Biochemist: The target is a bacterial stress-response A/B barrel domain-containing protein.

Target sequence: MIRDRHRHHHRRRLHRPVTENNIMIRHIVLFRVIEGTPTERVQEAIDRLEALVDVIPGLHSLKAGIDIGIEGNFNFGLVAELEDRAALEVFSQDPSHMEVAMFILEFRKTTDIAILDLEM

Starting antibody Fv: VH: EVQLVQSGAEVKKPGSSVKVSCKASGGTFTRNPISWVRQAPGQGLEWMGVIFPRFDKTNYAQKFQGRVTITADESTSTAYMELSSLRSEDTAVYYCARAIFDPRYFSRILYWGQGTLVTVSS VL: NFMLTQPHSVSESPGKTVTISCTRSSGKIDDEYVQWYQQRPGSAPTTVIYDLNKRFSGVPDRFSGSIDSSSNSASLTISGLKTEDEADYYCQSTDSSPLAFVFGGGTKLTVL

Backbone model:
């Protein structure tokens, strides 16, 4: 029977997780789909996009989702958080990312894309 | 800047094959697809196929399936188009064309080779 | 798969404006970007307009691209026609599944 209530919580030091010179990038992408695209194709793309976090260096998070269906809105999109501008470049050229991008190209309207890269 | 230089004109007999080369300079060879397009005398442009060198992936127009082979050699930045079982109606100018691939905007043709005349006659 | 239909020929006088249409047979014209190429006799094609309405480097601003969703077509417009504009013009779009490049049949522009 263990009675140690102080399981490591008092040994923490001051935390500095990132340097002041690293400016994180928030990468936002919005897509429209070709009429008649099955929802399961879009969901597969979302799942494959979110899995990139496990394989792309400097990709801290990626969350993707389908729009709630308001007329005029984009149909699905993502928000990614990247360590810095160099990580954004690595992400854009990564073979795993490009395979997912080519899958999405099969069903999205290529004329309708919105991209925003924010410094955080 | 992008330049595409193709191999010289060829005269071929029916039933033989032709292999046309397209050497790319400037830009990144492996990131950008190369399309092959032909034009018979007095006719329009006809797409034959495309290669994505980075993914070693090809796609051919249905009309040429089974007769066309498109390949790429990264070490020389050269793409090749081979057309087999030639007939007189394959007499045409054959162009390579380099697309700019961007996963956000898809491939589109921006740069053209000078063309290679292939004449098929007995 | 879809087809792109262009008029076989158009003609107009120097200084005037011409419009060359490119009509998509199935699916929507605005699902994919449209490119326009110019080909002078004996020469390779050159890019005039890419991504619907963007002029390629060195192309004069009297060349413009547009789209009309109601007619399911794209258009190349050339204003202030010059005799050097006499050429064949091709539109092109992309089928993304499976990947195929689709060319229009071409339009011969004569400048009278």
């Amino acid at each position: 029977m263990i009675r140690d209530r102080h399981r490591h919580h008092h040994r923490r030091r001051l935390h500095r997780p990132v340097t002041e010179n690293n400016i994180m990038i928030r990468h936002i992408v919005l897509f429209r789909v070709i009429e008649g695209t099955p929802t399961e194709r879009v969901q597969e793309a979302i799942d494959r996009l979110e899995a990139l976090v496990d394989v792309i260096p400097g990709l801290h998070s990626l969350k993707a989702g389908i729009d709630i269906g308001i007329e005029g809105n984009f149909n699905f999109g993502l928000v990614a958080e990247l360590e810095d501008r160099a990580a954004l470049e690595v992400f854009s050229q990564d073979p795993s990312h490009m395979e997912v991008a080519m899958f999405i190209l099969e069903f999205r309207k290529t004329t309708d894309i919105a991209i925003l890269d924010l410094e955080m | 800047e992008v330049q595409l230089v193709q191999s010289g004109a060829e005269v071929k007999k029916p039933g033989s094959s032709v292999k046309v080369s397209c050497k790319a300079s400037g830009g990144t060879f492996t990131r950008n697809p190369i399309s092959w397009v032909r034009q018979a005398p007095g006719q329009g442009l006809e797409w034959m196929g495309v290669i994505f060198p980075r993914f070693d992936k090809t796609n051919y127009a249905q009309k040429f399936q089974g007769r066309v082979t498109i390949t790429a050699d990264e070490s020389t930045s050269t793409a090749y188009m081979e057309l087999s079982s030639l007939r007189s109606e394959d007499t045409a100018v054959y162009y390579c064309a380099r697309a700019i691939f961007d996963p956000r905007y898809f491939s589109r043709i921006l740069y053209w080779g000078q063309g290679t005349l292939v004449t098929v006659s007995s | 798969n879809f087809m792109l239909t262009q008029p076989h020929s158009v003609s107009e006088s120097p200084g005037k404006t011409v419009t060359i249409s490119c009509t998509r047979s199935s699916g929507k014209i605005d699902d994919e970007y449209v490119q326009w190429y110019q080909q002078r006799p004996g020469s390779a094609p050159t890019t005039v307009i890419y991504d619907l309405n963007k002029r390629f480097s060195g192309v004069p601003d009297r060349f413009s691209g547009s789209i009309d969703s109601s007619s399911n077509s794209a258009s190349l417009t050339i204003s202030g026609l010059k005799t050097e504009d006499e050429a064949d013009y091709y539109c092109q779009s992309t089928d993304s599944s499976p990947l195929a490049f689709v060319f229009g049949g071409g339009t011969k522009l004569t400048v009278l």

Structural biologist: All structures here, and every verdict on how a change affects binding, are computed rather than measured.

Biochemist: Numbering sequentially along each chain, what does VH R104Q in CDR-H3 do?

Structural biologist: It is predicted to diminish binding. VH Arg104 rests against Ile115 on a target strand. The shorter glutamine may lose that contact, but the variant has no reliable pose to confirm it.

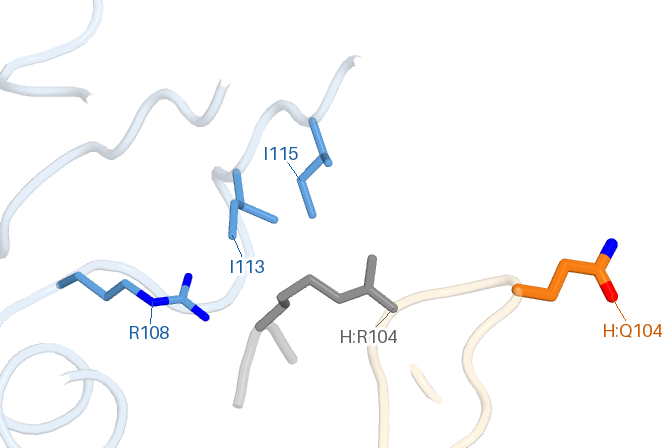
VH R104Q is overlaid on the earlier pose, with the old side chain gray, the new one orange, and target Arg108, Ile113 and Ile115 blue. These views use one predicted model apiece and draw its polar contacts as dashes; the description keeps to bonds found in a majority of the models.

Biochemist: What about VL D30Y with E32N, in CDR-L1?

Structural biologist: Predicted binding is essentially unchanged, so neither is kept. VL Tyr30 retains the backbone hydrogen bond to target Thr111 but loses aspartate's salt bridge to Lys109, while VL Asn32 loses glutamate's hydrogen bond to target Thr110. The pose shifts, and VL Lys28 and Asp31 lose their salt bridges too. The contacts don't explain why this costs so little.

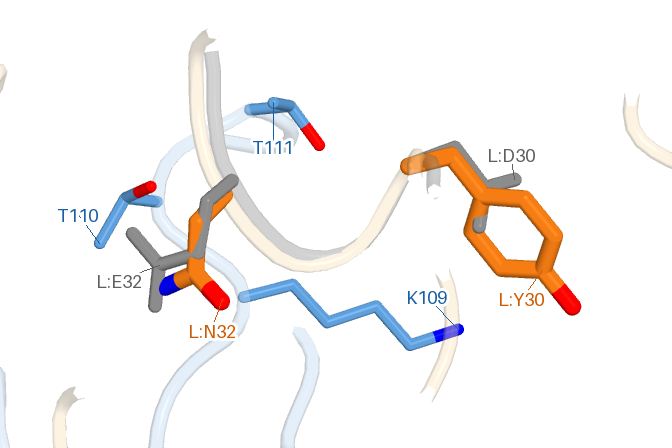
VL D30Y and E32N are shown with target Lys109, Thr110 and Thr111.

Biochemist: And VL D31L together with S97R?

Structural biologist: Computed binding goes down. VL Asp31 pairs with target Lys109 and hydrogen-bonds to Thr110, while VL Ser97 in CDR-L3 lies against target Glu106. Leucine cannot form a salt bridge and arginine needs more room, but the new pose is uncertain, and either could be responsible.

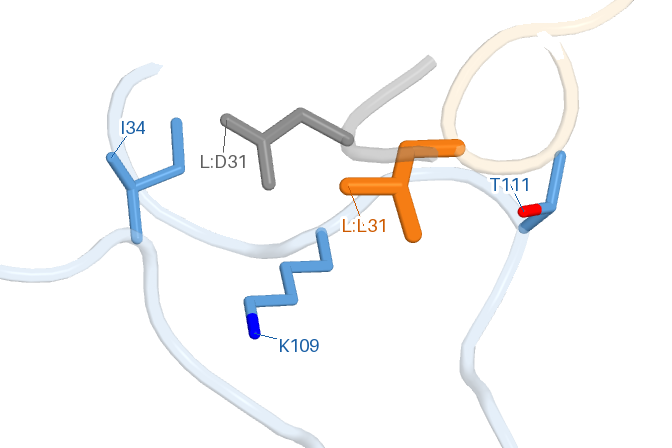
VL D31L is shown with target Ile34, Lys109 and Thr111.

Biochemist: How does VH R104S fare?

Structural biologist: Predicted binding is reduced, again without a dependable pose. Like glutamine, serine may be a poor substitute for arginine's long hydrocarbon stem against target Ile115. The starting Fv remains the best design so far.

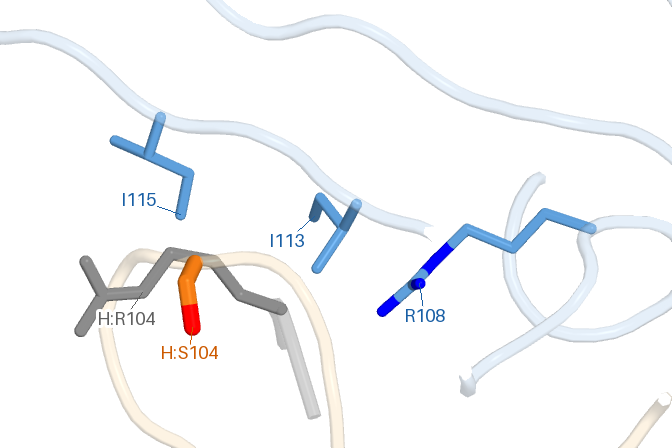
VH R104S appears beside target Arg108, Ile113 and Ile115.

Biochemist: What happens next door, with VH P103W?

Structural biologist: It is predicted to boost binding greatly, and it is carried forward. The proline has no stable contact, whereas tryptophan reaches target His27, Val29, Ile113 and Ile115 on the strands, plus the helical Ser92 and His97. Its broad ring probably fills a hollow between them. As the pose adjusts, VL Ser96 gains a hydrogen bond to the backbone of target Glu106, and VH Phe106 leaves target Leu105.

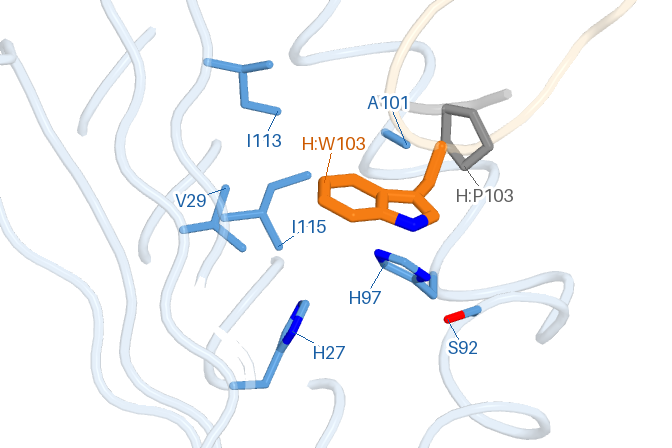
VH P103W is shown among target His27, Val29, Ser92, His97, Ala101, Ile113 and Ile115.

Biochemist: On that design, what does VH K57G in CDR-H2 do?

Structural biologist: Computed binding goes down sharply. VH Lys57 lies along target Met102, and glycine has no side chain to replace it. Glycine may also loosen the loop. A new contact between VL Asp31 and target Lys109 does not compensate, so the lysine stays.

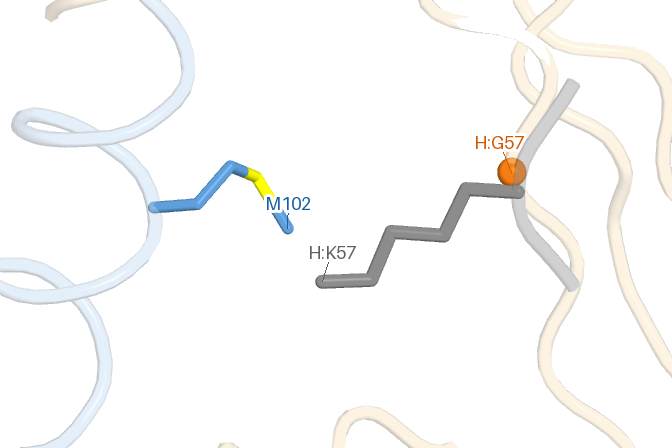
VH K57G appears with target Met102.

Biochemist: How does the round with VH T28S and R54L turn out?

Structural biologist: Predicted binding is improved, and both changes are kept. VH position 28, in CDR-H1, makes no lasting contact either way. In CDR-H2, VH Arg54 hydrogen-bonds to the backbone of target Gln93, whereas leucine sits against the nonpolar Pro95 and Met98. VH Arg31 takes over the bond and also meets target Met98, while VL Ser96 loses its hydrogen bond. Leucine plausibly suits this helical patch, though neither change is tested alone.

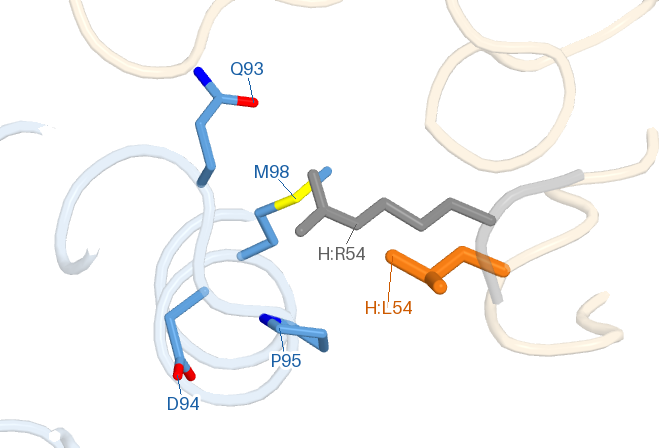
VH R54L is shown with target Gln93, Asp94, Pro95 and Met98.

Biochemist: What about VH R104I with VL E32T?

Structural biologist: The pair is predicted to diminish binding and is dropped. VH Ile104 still contacts target Ile115 and adds a backbone hydrogen bond to Arg108, and the VL Ser96 bond returns. However, VL Thr32 only grazes target Thr110 and Thr111, without glutamate's hydrogen bond. The cost could come from that loss or from replacing the arginine.

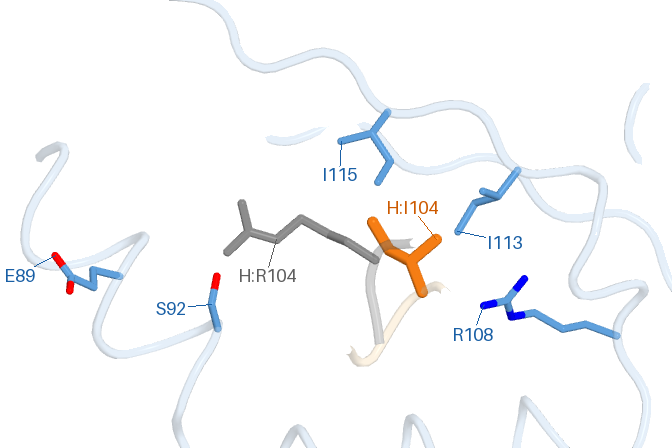
VH R104I appears with target Glu89, Ser92, Arg108, Ile113 and Ile115.

Biochemist: And VH L54M with F55K?

Structural biologist: Predicted binding is greatly reduced. Methionine keeps leucine's contacts with target Pro95 and Met98. VH Phe55 covers both of those as well as target Glu99 and Met102, but lysine merely brushes Glu99. VH Arg31 also loses its bond to target Gln93. The likeliest cause is trading an aromatic ring for a charge over a largely nonpolar surface.

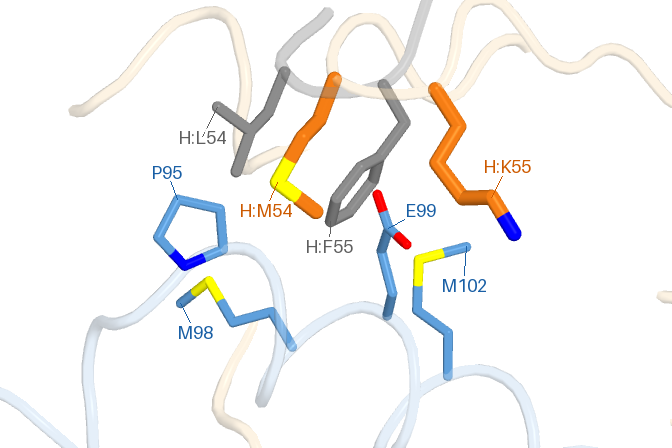
VH L54M and F55K are shown with target Pro95, Met98, Glu99 and Met102.

Biochemist: What does VH T30S in CDR-H1 do?

Structural biologist: Computed binding stays about level, and threonine is retained. Neither residue holds a contact with the target, so removing a methyl group presumably matters little.

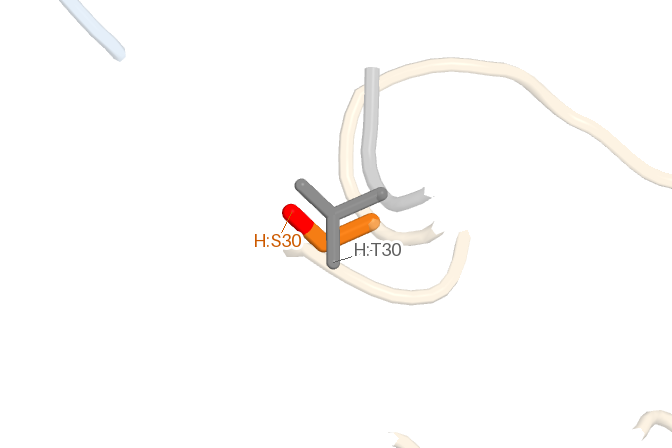
VH T30S is shown with no target residue near enough to draw.

Biochemist: How about VH R31K with VL E32Y?

Structural biologist: Computed binding goes down. VH Lys31 preserves the bond to target Gln93 but lacks arginine's contact with Met98. VL Tyr32 exchanges the hydrogen bond to target Thr110 for packing against Ile34. VL Asp30 also loses its salt bridge to target Lys109. These losses seem to outweigh the gains, which include VL Asp31 leaning on that lysine and VL Ser96 bonding to target Glu106.

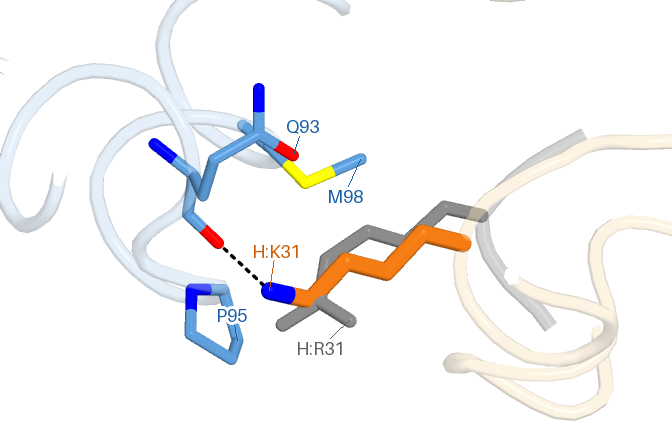
VH R31K appears beside target Gln93, Pro95 and Met98.

Biochemist: What comes of VH L54Y with VL K28R?

Structural biologist: Predicted binding is reduced, so the best design so far stands. Tyrosine covers target Pro95 and Met98 as leucine does, but VH Arg31 loses its bond to target Gln93, perhaps crowded by the ring. VL Arg28 also fails to keep lysine's salt bridge with target Glu35. This round cannot separate the two effects.

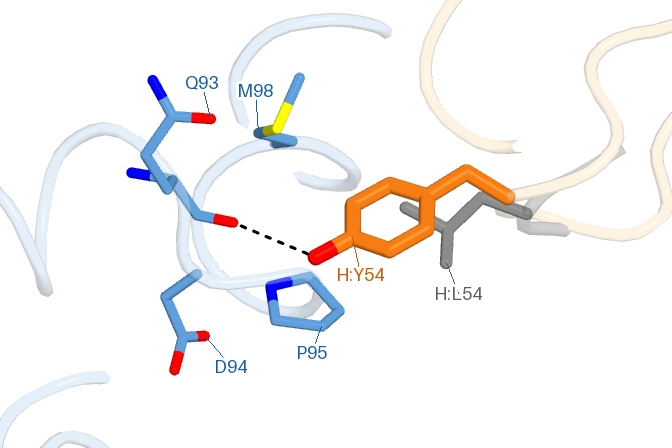
VH L54Y is shown with target Gln93, Asp94, Pro95 and Met98.

Biochemist: And VH F106G with VL L52N?

Structural biologist: Computed binding goes up substantially, and both are carried forward. VH Phe106 in CDR-H3 is by now back against target Leu105, whereas glycine only skims Leu105 and Thr110. In CDR-L2, VL Leu52 has no persistent contact, and asparagine just reaches target Thr111. These contacts don't account for the gain. Relief of crowding is possible, but neither change can be credited alone.

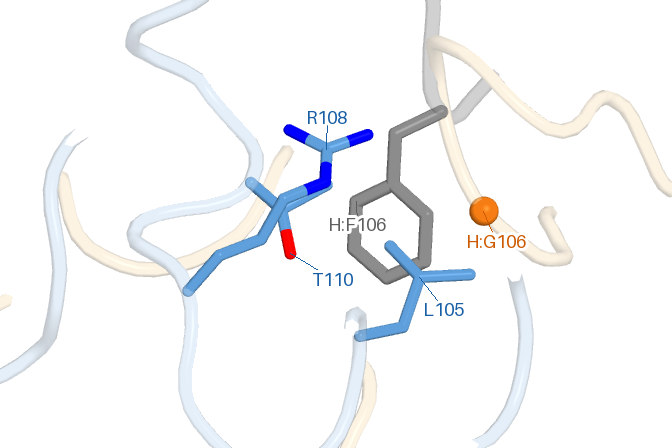
VH F106G appears with target Leu105, Arg108 and Thr110.

Biochemist: What do VH R31K and VL E32Y do on this background?

Structural biologist: Predicted binding is about the same, and they are not adopted. VH Lys31 now keeps both target Gln93 and Met98, which may be why the pair is tolerated here. VL Tyr32 loses the bond to target Thr110 and makes only glancing contacts. Elsewhere, VH Lys57 loses a salt bridge to target Glu99, and VL Asp31 trades its own for packing against target Lys109. VL Ser96 leaves target Leu105, while VL Pro98 meets target Glu106.

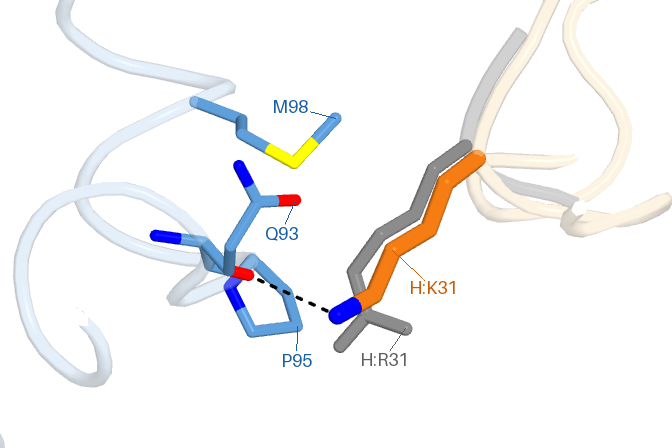
VH R31K is shown with target Gln93, Pro95 and Met98.

Biochemist: Which design is best overall?

Structural biologist: The one carrying VH T28S, R54L, P103W and F106G with VL L52N. Its predicted binding is greatly improved over the start, and its interface is modelled with confidence.

Final sequence: VH: EVQLVQSGAEVKKPGSSVKVSCKASGGSFTRNPISWVRQAPGQGLEWMGVIFPLFDKTNYAQKFQGRVTITADESTSTAYMELSSLRSEDTAVYYCARAIFDWRYGSRILYWGQGTLVTVSS VL: NFMLTQPHSVSESPGKTVTISCTRSSGKIDDEYVQWYQQRPGSAPTTVIYDNNKRFSGVPDRFSGSIDSSSNSASLTISGLKTEDEADYYCQSTDSSPLAFVFGGGTKLTVL

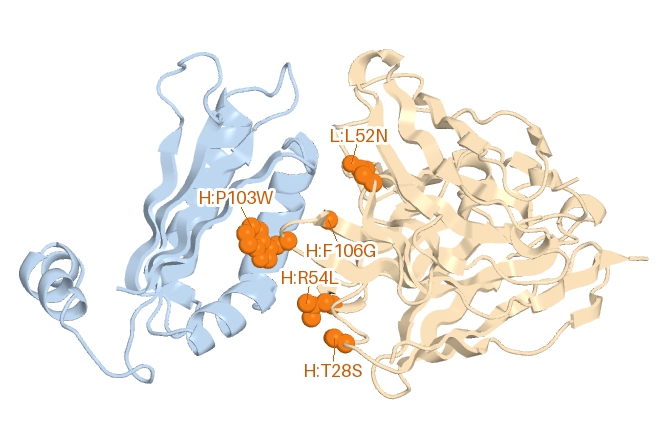
The final complex has the target in pale blue and the binder in pale orange, with side chains that differ from the start as orange spheres.

Biochemist: So what does this target want from a binder?

Structural biologist: The predictions most clearly favor a large aromatic, tryptophan, at VH 103, between the target's strands and helix. Along the target's helical face from Pro95 to Leu105, they favor nonpolar cover from VH Phe52, Leu54, Phe55 and Phe101. Long basic side chains flank that patch, with VH Arg31 reaching target Gln93 and VH Lys57 pairing with target Glu99. Arginine is also preferred at VH 104, and glycine at VH 106 does well in combination with VL Asn52.

At the target loop from Lys109 to Thr111, the favored design uses VL Asp30, Asp31, Glu32 and Tyr33, although VL 30 and 32 tolerate joint replacement. The predictions argue against glycine at VH 57 and shorter polar residues at VH 104. On the less certain evidence of paired changes, they also disfavor lysine at VH 55, tyrosine at VH 54 and leucine at VL 31.